Antibody Fv substitutions against maltose O-acetyltransferase

The target was maltose O-acetyltransferase from Flavobacteriaceae: MKIEKAHRGDAEKITDLTICSKNYWNYGDSQIAEWKDELTITSKYIDENQVYKLTINNELIGFYAFRPENNELVKLNFLFIEPKYIGKGHGKILMTDFVKRIEKTGHKKATLDADPNAEKFYESVGFKVVGKLKSSIKDRFLPIMEMEIKPAYNNI

The starting Fv, numbered sequentially along each chain, was: VH: EVQLVQSGAEVKKPGSSVKVSCKASGYTFTSYYISWVRQAPGQGLEWMGEIVPKNGRAYYAQKFQGRVTITADESTSTAYMELSSLRSEDTAVYYCARFVFDYETFDYWGQGTLVTVSS VL: NFMLTQPHSVSESPGKTVTISCTRSSGSIGDFNVQWYQQRPGSAPTTVIYRDNERPSGVPDRFSGSIDSSSNSASLTISGLKTEDEADYYCQSGDFFLDVIVFGGGTKLTVL

Backbone model:
């Protein structure tokens, strides 16, 4: 099991995983097709953003992606797990890696716009709801969530 | 072009301390970690610790915990390593090296600083 | 904490292939990336392999890296050996969650 920075050549596999994982929640083929541009992870995106993949025996299991918004804040743009591995702890493994990585870059806060199906998962990681955002689906809202990244202290 | 320029050679007595400097240029100092790696004469490379210059947080190898202090001054783009309670086995060349977090490698190294500990 | 064990020395003739091993004492070698450095006398090390098997720009493709999970080891392979390849070689790995970096003990490559 390894987490490492994605290569630009991973774009097709990461996109396929993103689409399959999003469709796990039964949004339907027509809704997934409407989101195609939003769910496409290009080689350019990988070059310009922080994309990290989880592999087991060279099989892509999941990934996350983030970008700095400023010197103190990062935004988690994507977190997706291969459908057959959903609910087996891999999301938490990826988020543990993300939190550690943000701490080491010196950022103090992370934000995300959650799929409503994932709100409780992000709460278990330490995120809190701070607002809501309109979805492209009418009368659907995305929780806006934030988490403080605390440095490790022993008796300061 | 990226450069890491270290302070000059030092001769120290047992029980004293040494502080080696590493001045960085040619890149954004806070975007990369700085590690300190030493090499005793005829011996291998030994990682001592690193610093995250953006927040001043340092991490140390267990062997050096309590004797080494790694700091950074963003205003001068300079990292420092101080080793206390020197012994003869601390005689070594001390390198600073830039760590590229995304590639997990040391891509640029200082020229090295010889520290000799003798009575 | 863990150690990376390398052979003390290896030798081979020009034009041949050599493999230098790097065995991890505890934990899985496959969980963290392995880097390889070349060091000539009087010089600082330079990277020849990073992230298990990637080469920096300017490093010839006769340098390659690999991982063997069954032996819990990494290997640096140099094919088509040249006399200029004579140097000390170090593997390096770490543990991201323990905030540690570890070098192997080093291997002196002699090209006869």

All structures and binding effects described here were predicted by computation, not measured.

Round 1 made the substitution VL F97->Y in CDR-L3, where the phenylalanine had rested against target T96, D97 and K100. The predicted grip on the target tightened greatly, and this variant became the working design. The tyrosine stayed against target D97, on a helix, and also hydrogen-bonded to it. Its hydroxyl probably gave the carboxylate a partner that a bare ring could not supply.

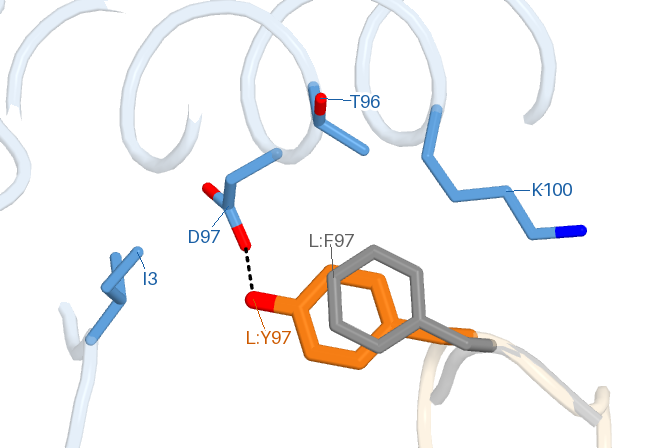
VL F97->Y is shown with target I3, T96, D97 and K100, with the old side chain gray, the new one orange and target residues blue. In every panel, a dashed line is a polar contact in that particular model; the text follows the consensus of the predictions, so the two can differ.

Round 2 tried VL Y97->H, replacing the tyrosine bonded to target D97. In the prediction this appeared detrimental to binding, so tyrosine stayed. Histidine also hydrogen-bonded to target D97 and touched T96, D97 and K100, so the contacts alone did not explain the loss. The longer tyrosine may have placed its donor at a better distance or angle.

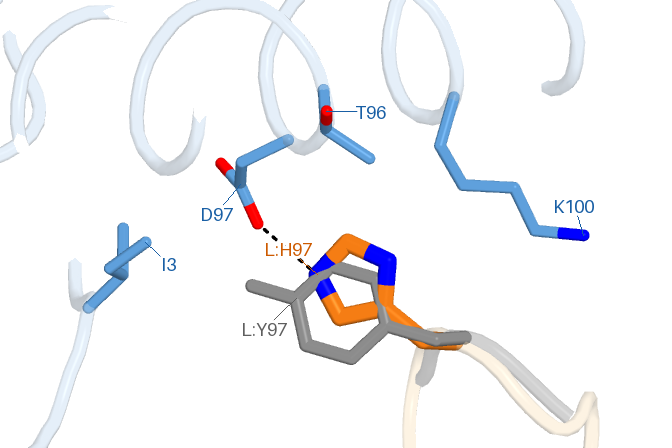
VL Y97->H is shown with target I3, T96, D97 and K100.

Round 3 combined VL R51->E in CDR-L2 with VL F96->Y in CDR-L3. The arginine had formed a salt bridge with target E4 and hydrogen bonds to target H7 and the K5 backbone, while the phenylalanine had lain against target K100, R101 and K104. What followed was a large impairment of predicted binding, and neither substitution was kept. The complex could not be modelled reliably, leaving the new contacts unknown. Repulsion between the glutamate and target E4 was a plausible cause, but the added hydroxyl at VL 96 could also have contributed.

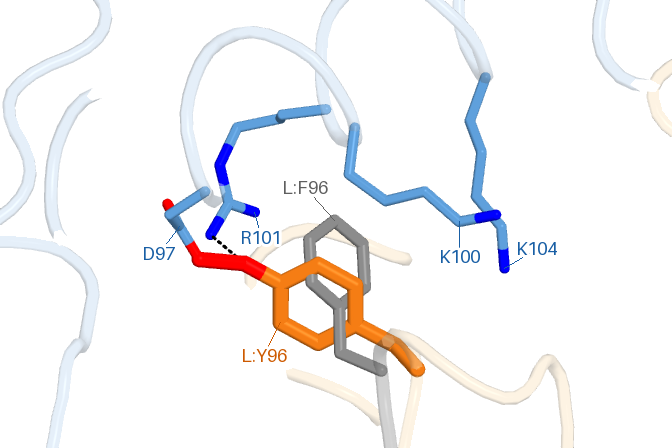
VL F96->Y is shown with target D97, K100, R101 and K104.

Round 4 made VH Y33->L in CDR-H1, where the tyrosine had leaned on target K104 and hydrogen-bonded to its backbone. In silico, the substitution raised the expected affinity, and it joined the working design. Leucine kept the contact without the hydrogen bond, and VH F101 now met target K104 too. VH K54 stopped packing against target N71, as did VH R57 against target P151. A smaller aliphatic side chain may have let the binder settle around the hydrocarbon stretch of target K104, outweighing these losses.

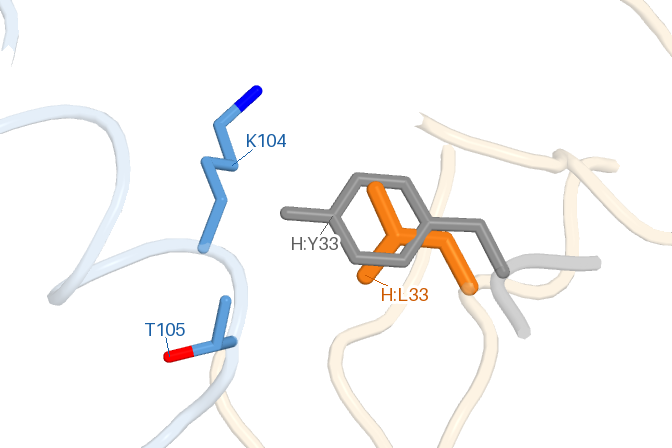
VH Y33->L is shown with target K104 and T105.

Round 5 tried VL F32->Y in CDR-L1, at a ring that only grazed target K2. The substitution seemed to diminish modelled affinity and was dropped. Tyrosine made the same marginal contact, which left the loss unexplained.

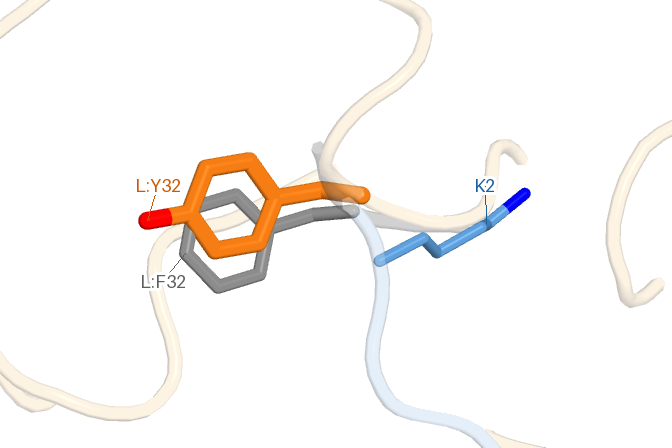
VL F32->Y is shown with target K2.

Round 6 paired VH F101->I in CDR-H3 with VL R51->Q. The phenylalanine had rested on target K104, and the arginine had engaged target E4, K5 and H7. The predicted grip tightened, and both substitutions entered the working design. Isoleucine stayed against target K104, and its backbone hydrogen-bonded to target R101. Glutamine hydrogen-bonded to target E4 and the K5 backbone, giving up the salt bridge and the bond to H7.

Elsewhere, VH D102 gained a hydrogen bond to target Q50, VH Y103 met target K5 and VL E54 settled against target H7, while VH N55 lost its packing with target G106. The smaller side chains may have improved the fit of neighbouring loops, though neither could be credited alone.

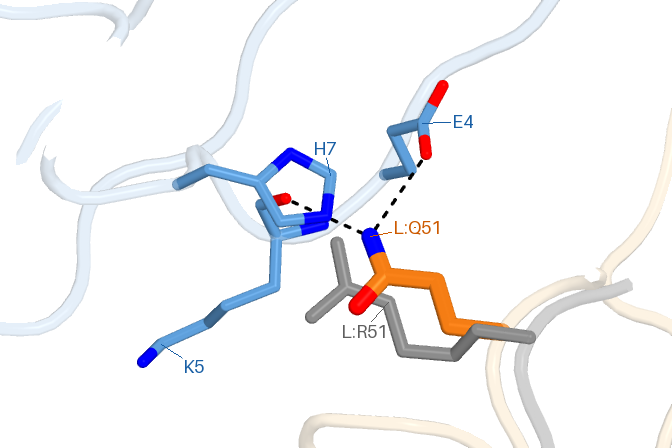
VL R51->Q is shown with target E4, K5 and H7.

Round 7 combined VH Y59->S in CDR-H2 with VH D102->Y in CDR-H3. The tyrosine had hydrogen-bonded to target E103 and lain against K104, and the aspartate had hydrogen-bonded to target Q50 and touched K5. The pair appeared detrimental to predicted binding and was set aside. Serine held no stable contact. The new tyrosine touched target K5, Q50, F66 and T105, and its backbone bonded to target Y52. VH E104 also gained a salt bridge to target R101, and VL F96 reached target K104. Losing the VH 59 ring may have outweighed these additions, or the bulk at VH 102 may have carried its own cost.

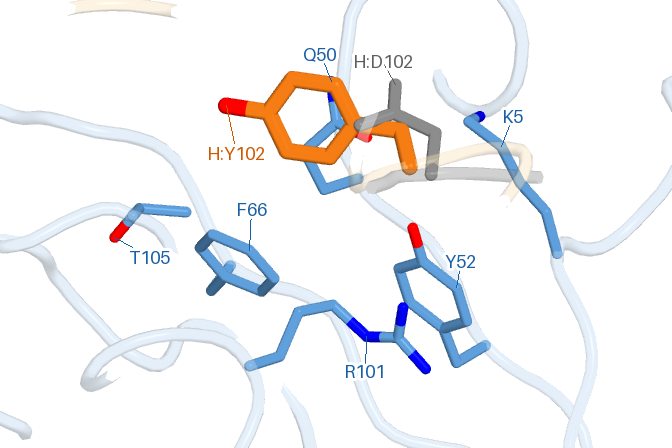
VH D102->Y is shown with target K5, Q50, Y52, F66, R101 and T105.

Round 8 made VL D99->N in CDR-L3, neutralizing an aspartate that had salt bridges to target K100 and K104. In silico, expected affinity was about the same, and the aspartate was retained. Asparagine hydrogen-bonded to both lysines, and VL F96 gained contact with target K104. Because charged groups are costly to remove from water, neutral hydrogen bonds may have served about as well.

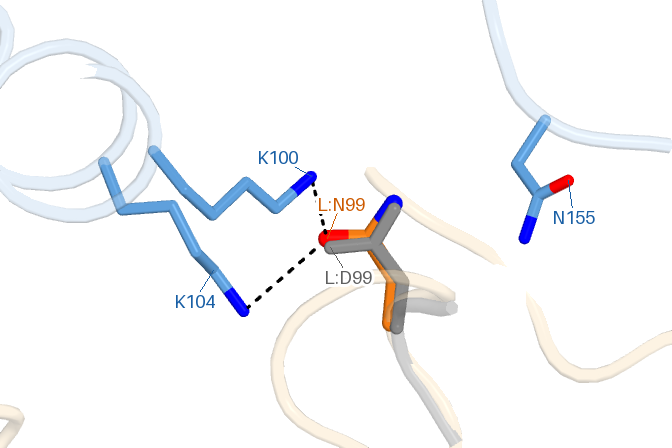
VL D99->N is shown with target K100, K104 and N155.

Round 9 tried VL D31->W in CDR-L1, where the aspartate had hydrogen-bonded to the backbone of target M1. This seemed to leave predicted affinity essentially intact, and the working design stayed as it was. Tryptophan only brushed target M1 and K2, and VL E54 lost its packing against target H7. A bond to a potentially mobile chain end was probably worth little.

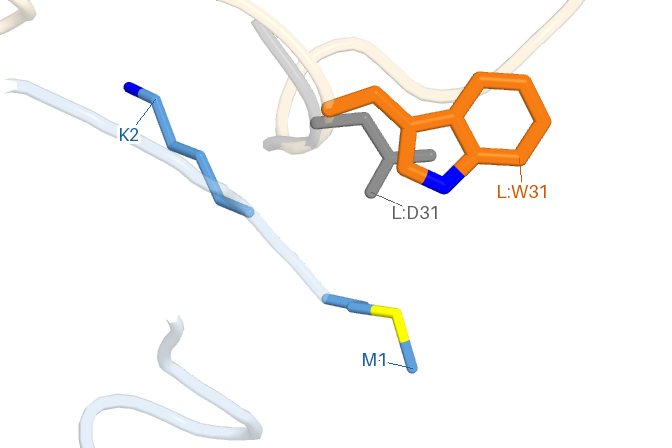
VL D31->W is shown with target M1 and K2.

Round 10 made VH Y103->F in CDR-H3, at a ring lying against target K5. The computed grip remained much as it was, and the substitution was not adopted. Phenylalanine preserved the contact, suggesting that the hydroxyl had contributed little.

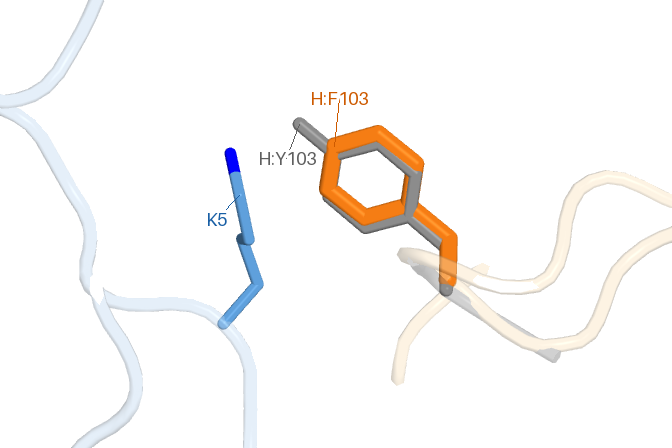
VH Y103->F is shown with target K5.

Round 11 paired VH Y103->V with VL D31->E, changing the residues that met target K5 and the M1 backbone, respectively. Together they appeared inconsequential for predicted binding, and neither was carried forward. Valine still reached target K5, while glutamate only skimmed target M1 and K2. Opposing effects could have cancelled, but rounds 9 and 10 also pointed to two tolerant positions.

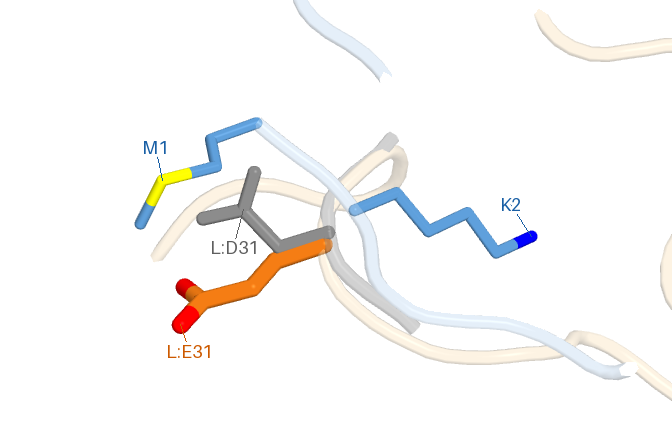
VL D31->E is shown with target M1 and K2.

Round 12 combined VH N55->R in CDR-H2 with VL D52->S in CDR-L2. The asparagine had scarcely reached target E103 and G106, whereas the aspartate had formed a salt bridge with target K2. What followed in the model was impaired binding, and both were discarded. Arginine lay against target G106 and P151 and bonded to the backbones of target H107 and I149, while serine hydrogen-bonded to target K2. The lost charge pair may have mattered, or fixing a flexible arginine in place may have cost more than its contacts returned.

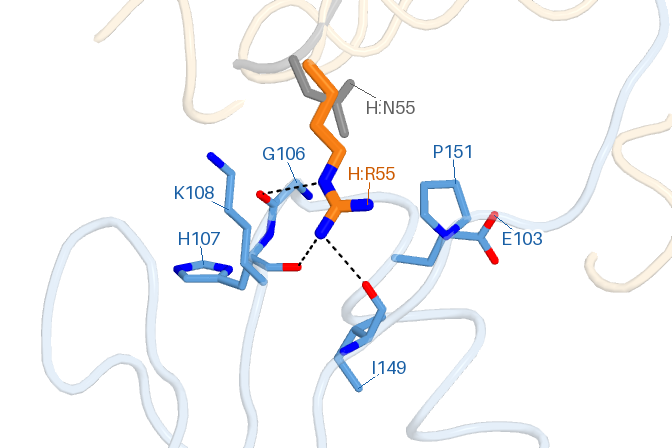
VH N55->R is shown with target E103, G106, H107, K108, I149 and P151.

Round 13 tried VH I101->L, where isoleucine had touched target K104 and bonded through its backbone to target R101. In silico, expected affinity hardly moved, so isoleucine stayed. Leucine kept both interactions and also leaned on target R101. VH D102 gained a hydrogen bond to target Y52, while VH K54 lost one to target H107. The two isomers probably filled this space comparably.

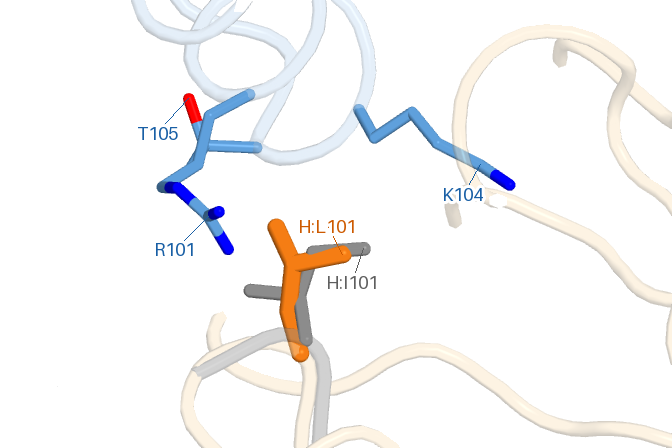
VH I101->L is shown with target R101, K104 and T105.

Round 14 paired VH Y59->S with VL F32->H. The tyrosine had engaged target E103 and K104, and the phenylalanine had grazed target K2. The pair seemed to diminish predicted affinity sharply and was rejected. Serine only brushed target N154, and histidine remained at the fringe of target K2. VL Q51 lost its hydrogen bond to target E4, although VH I101 gained contact with target T105 and VL F96 with target K104. Both variants carrying VH S59 thus lost ground, which suggested a role for the tyrosine. That substitution was never tested alone, however, and round 5 had shown VL 32 to be sensitive too.

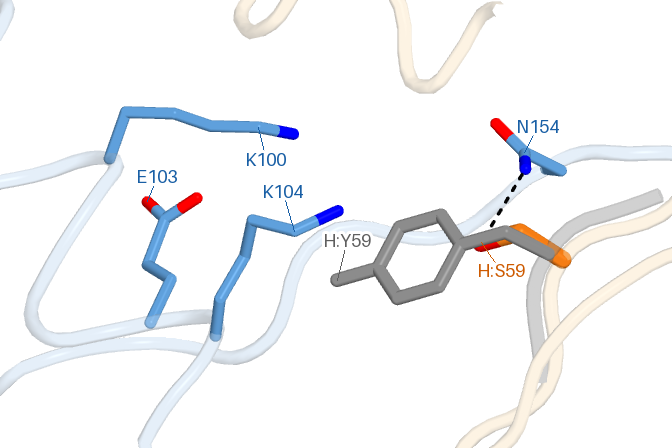
VH Y59->S is shown with target K100, E103, K104 and N154.

The best design overall was the working design from round 6, predicted to bind far better than the start and modelled with a confident interface. It carried VH Y33->L, VH F101->I, VL R51->Q and VL F97->Y: VH: EVQLVQSGAEVKKPGSSVKVSCKASGYTFTSYLISWVRQAPGQGLEWMGEIVPKNGRAYYAQKFQGRVTITADESTSTAYMELSSLRSEDTAVYYCARFVIDYETFDYWGQGTLVTVSS VL: NFMLTQPHSVSESPGKTVTISCTRSSGSIGDFNVQWYQQRPGSAPTTVIYQDNERPSGVPDRFSGSIDSSSNSASLTISGLKTEDEADYYCQSGDFYLDVIVFGGGTKLTVL

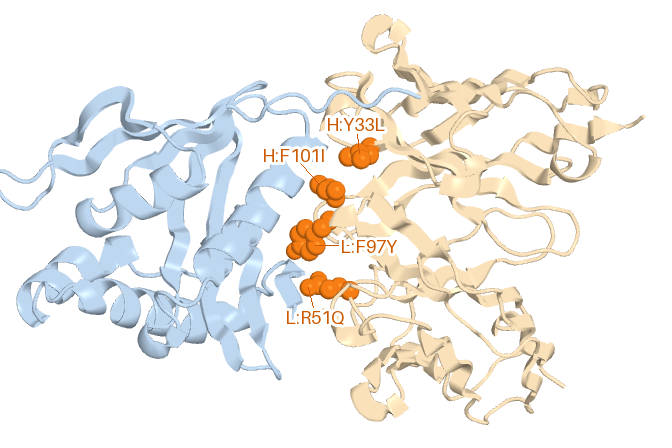
The whole final complex is shown with the target pale blue, the binder pale orange and the side chains that differ from the start as orange spheres.

The predictions favored a binder that met the target helix bearing D97 to K104 with both nonpolar and polar groups. The clearest preferences were tyrosine at VL 97, bonding to target D97, and leucine at VH 33, against target K104. That lysine was also flanked by VH V52, VH Y59 and isoleucine or leucine at VH 101, with its charge paired by VH E50 and VL D99, where asparagine served about equally. VL F96 covered target K100 and R101.

Near the target's N-terminus, the favored design offered polar partners: VL Q51 for target E4 and the K5 backbone, VL N33 and D52 for target K2, and VL E54 for target H7. VL 31 and VH 103 tolerated the side chains tried. The predictions disfavored histidine or phenylalanine at VL 97 and tyrosine in place of VL F32. With less certainty, because these came in pairs, they argued against an acid at VL 51, serine at VH 59 or VL 52, and bulkier residues at VH 55 or VH 102, even when those added contacts.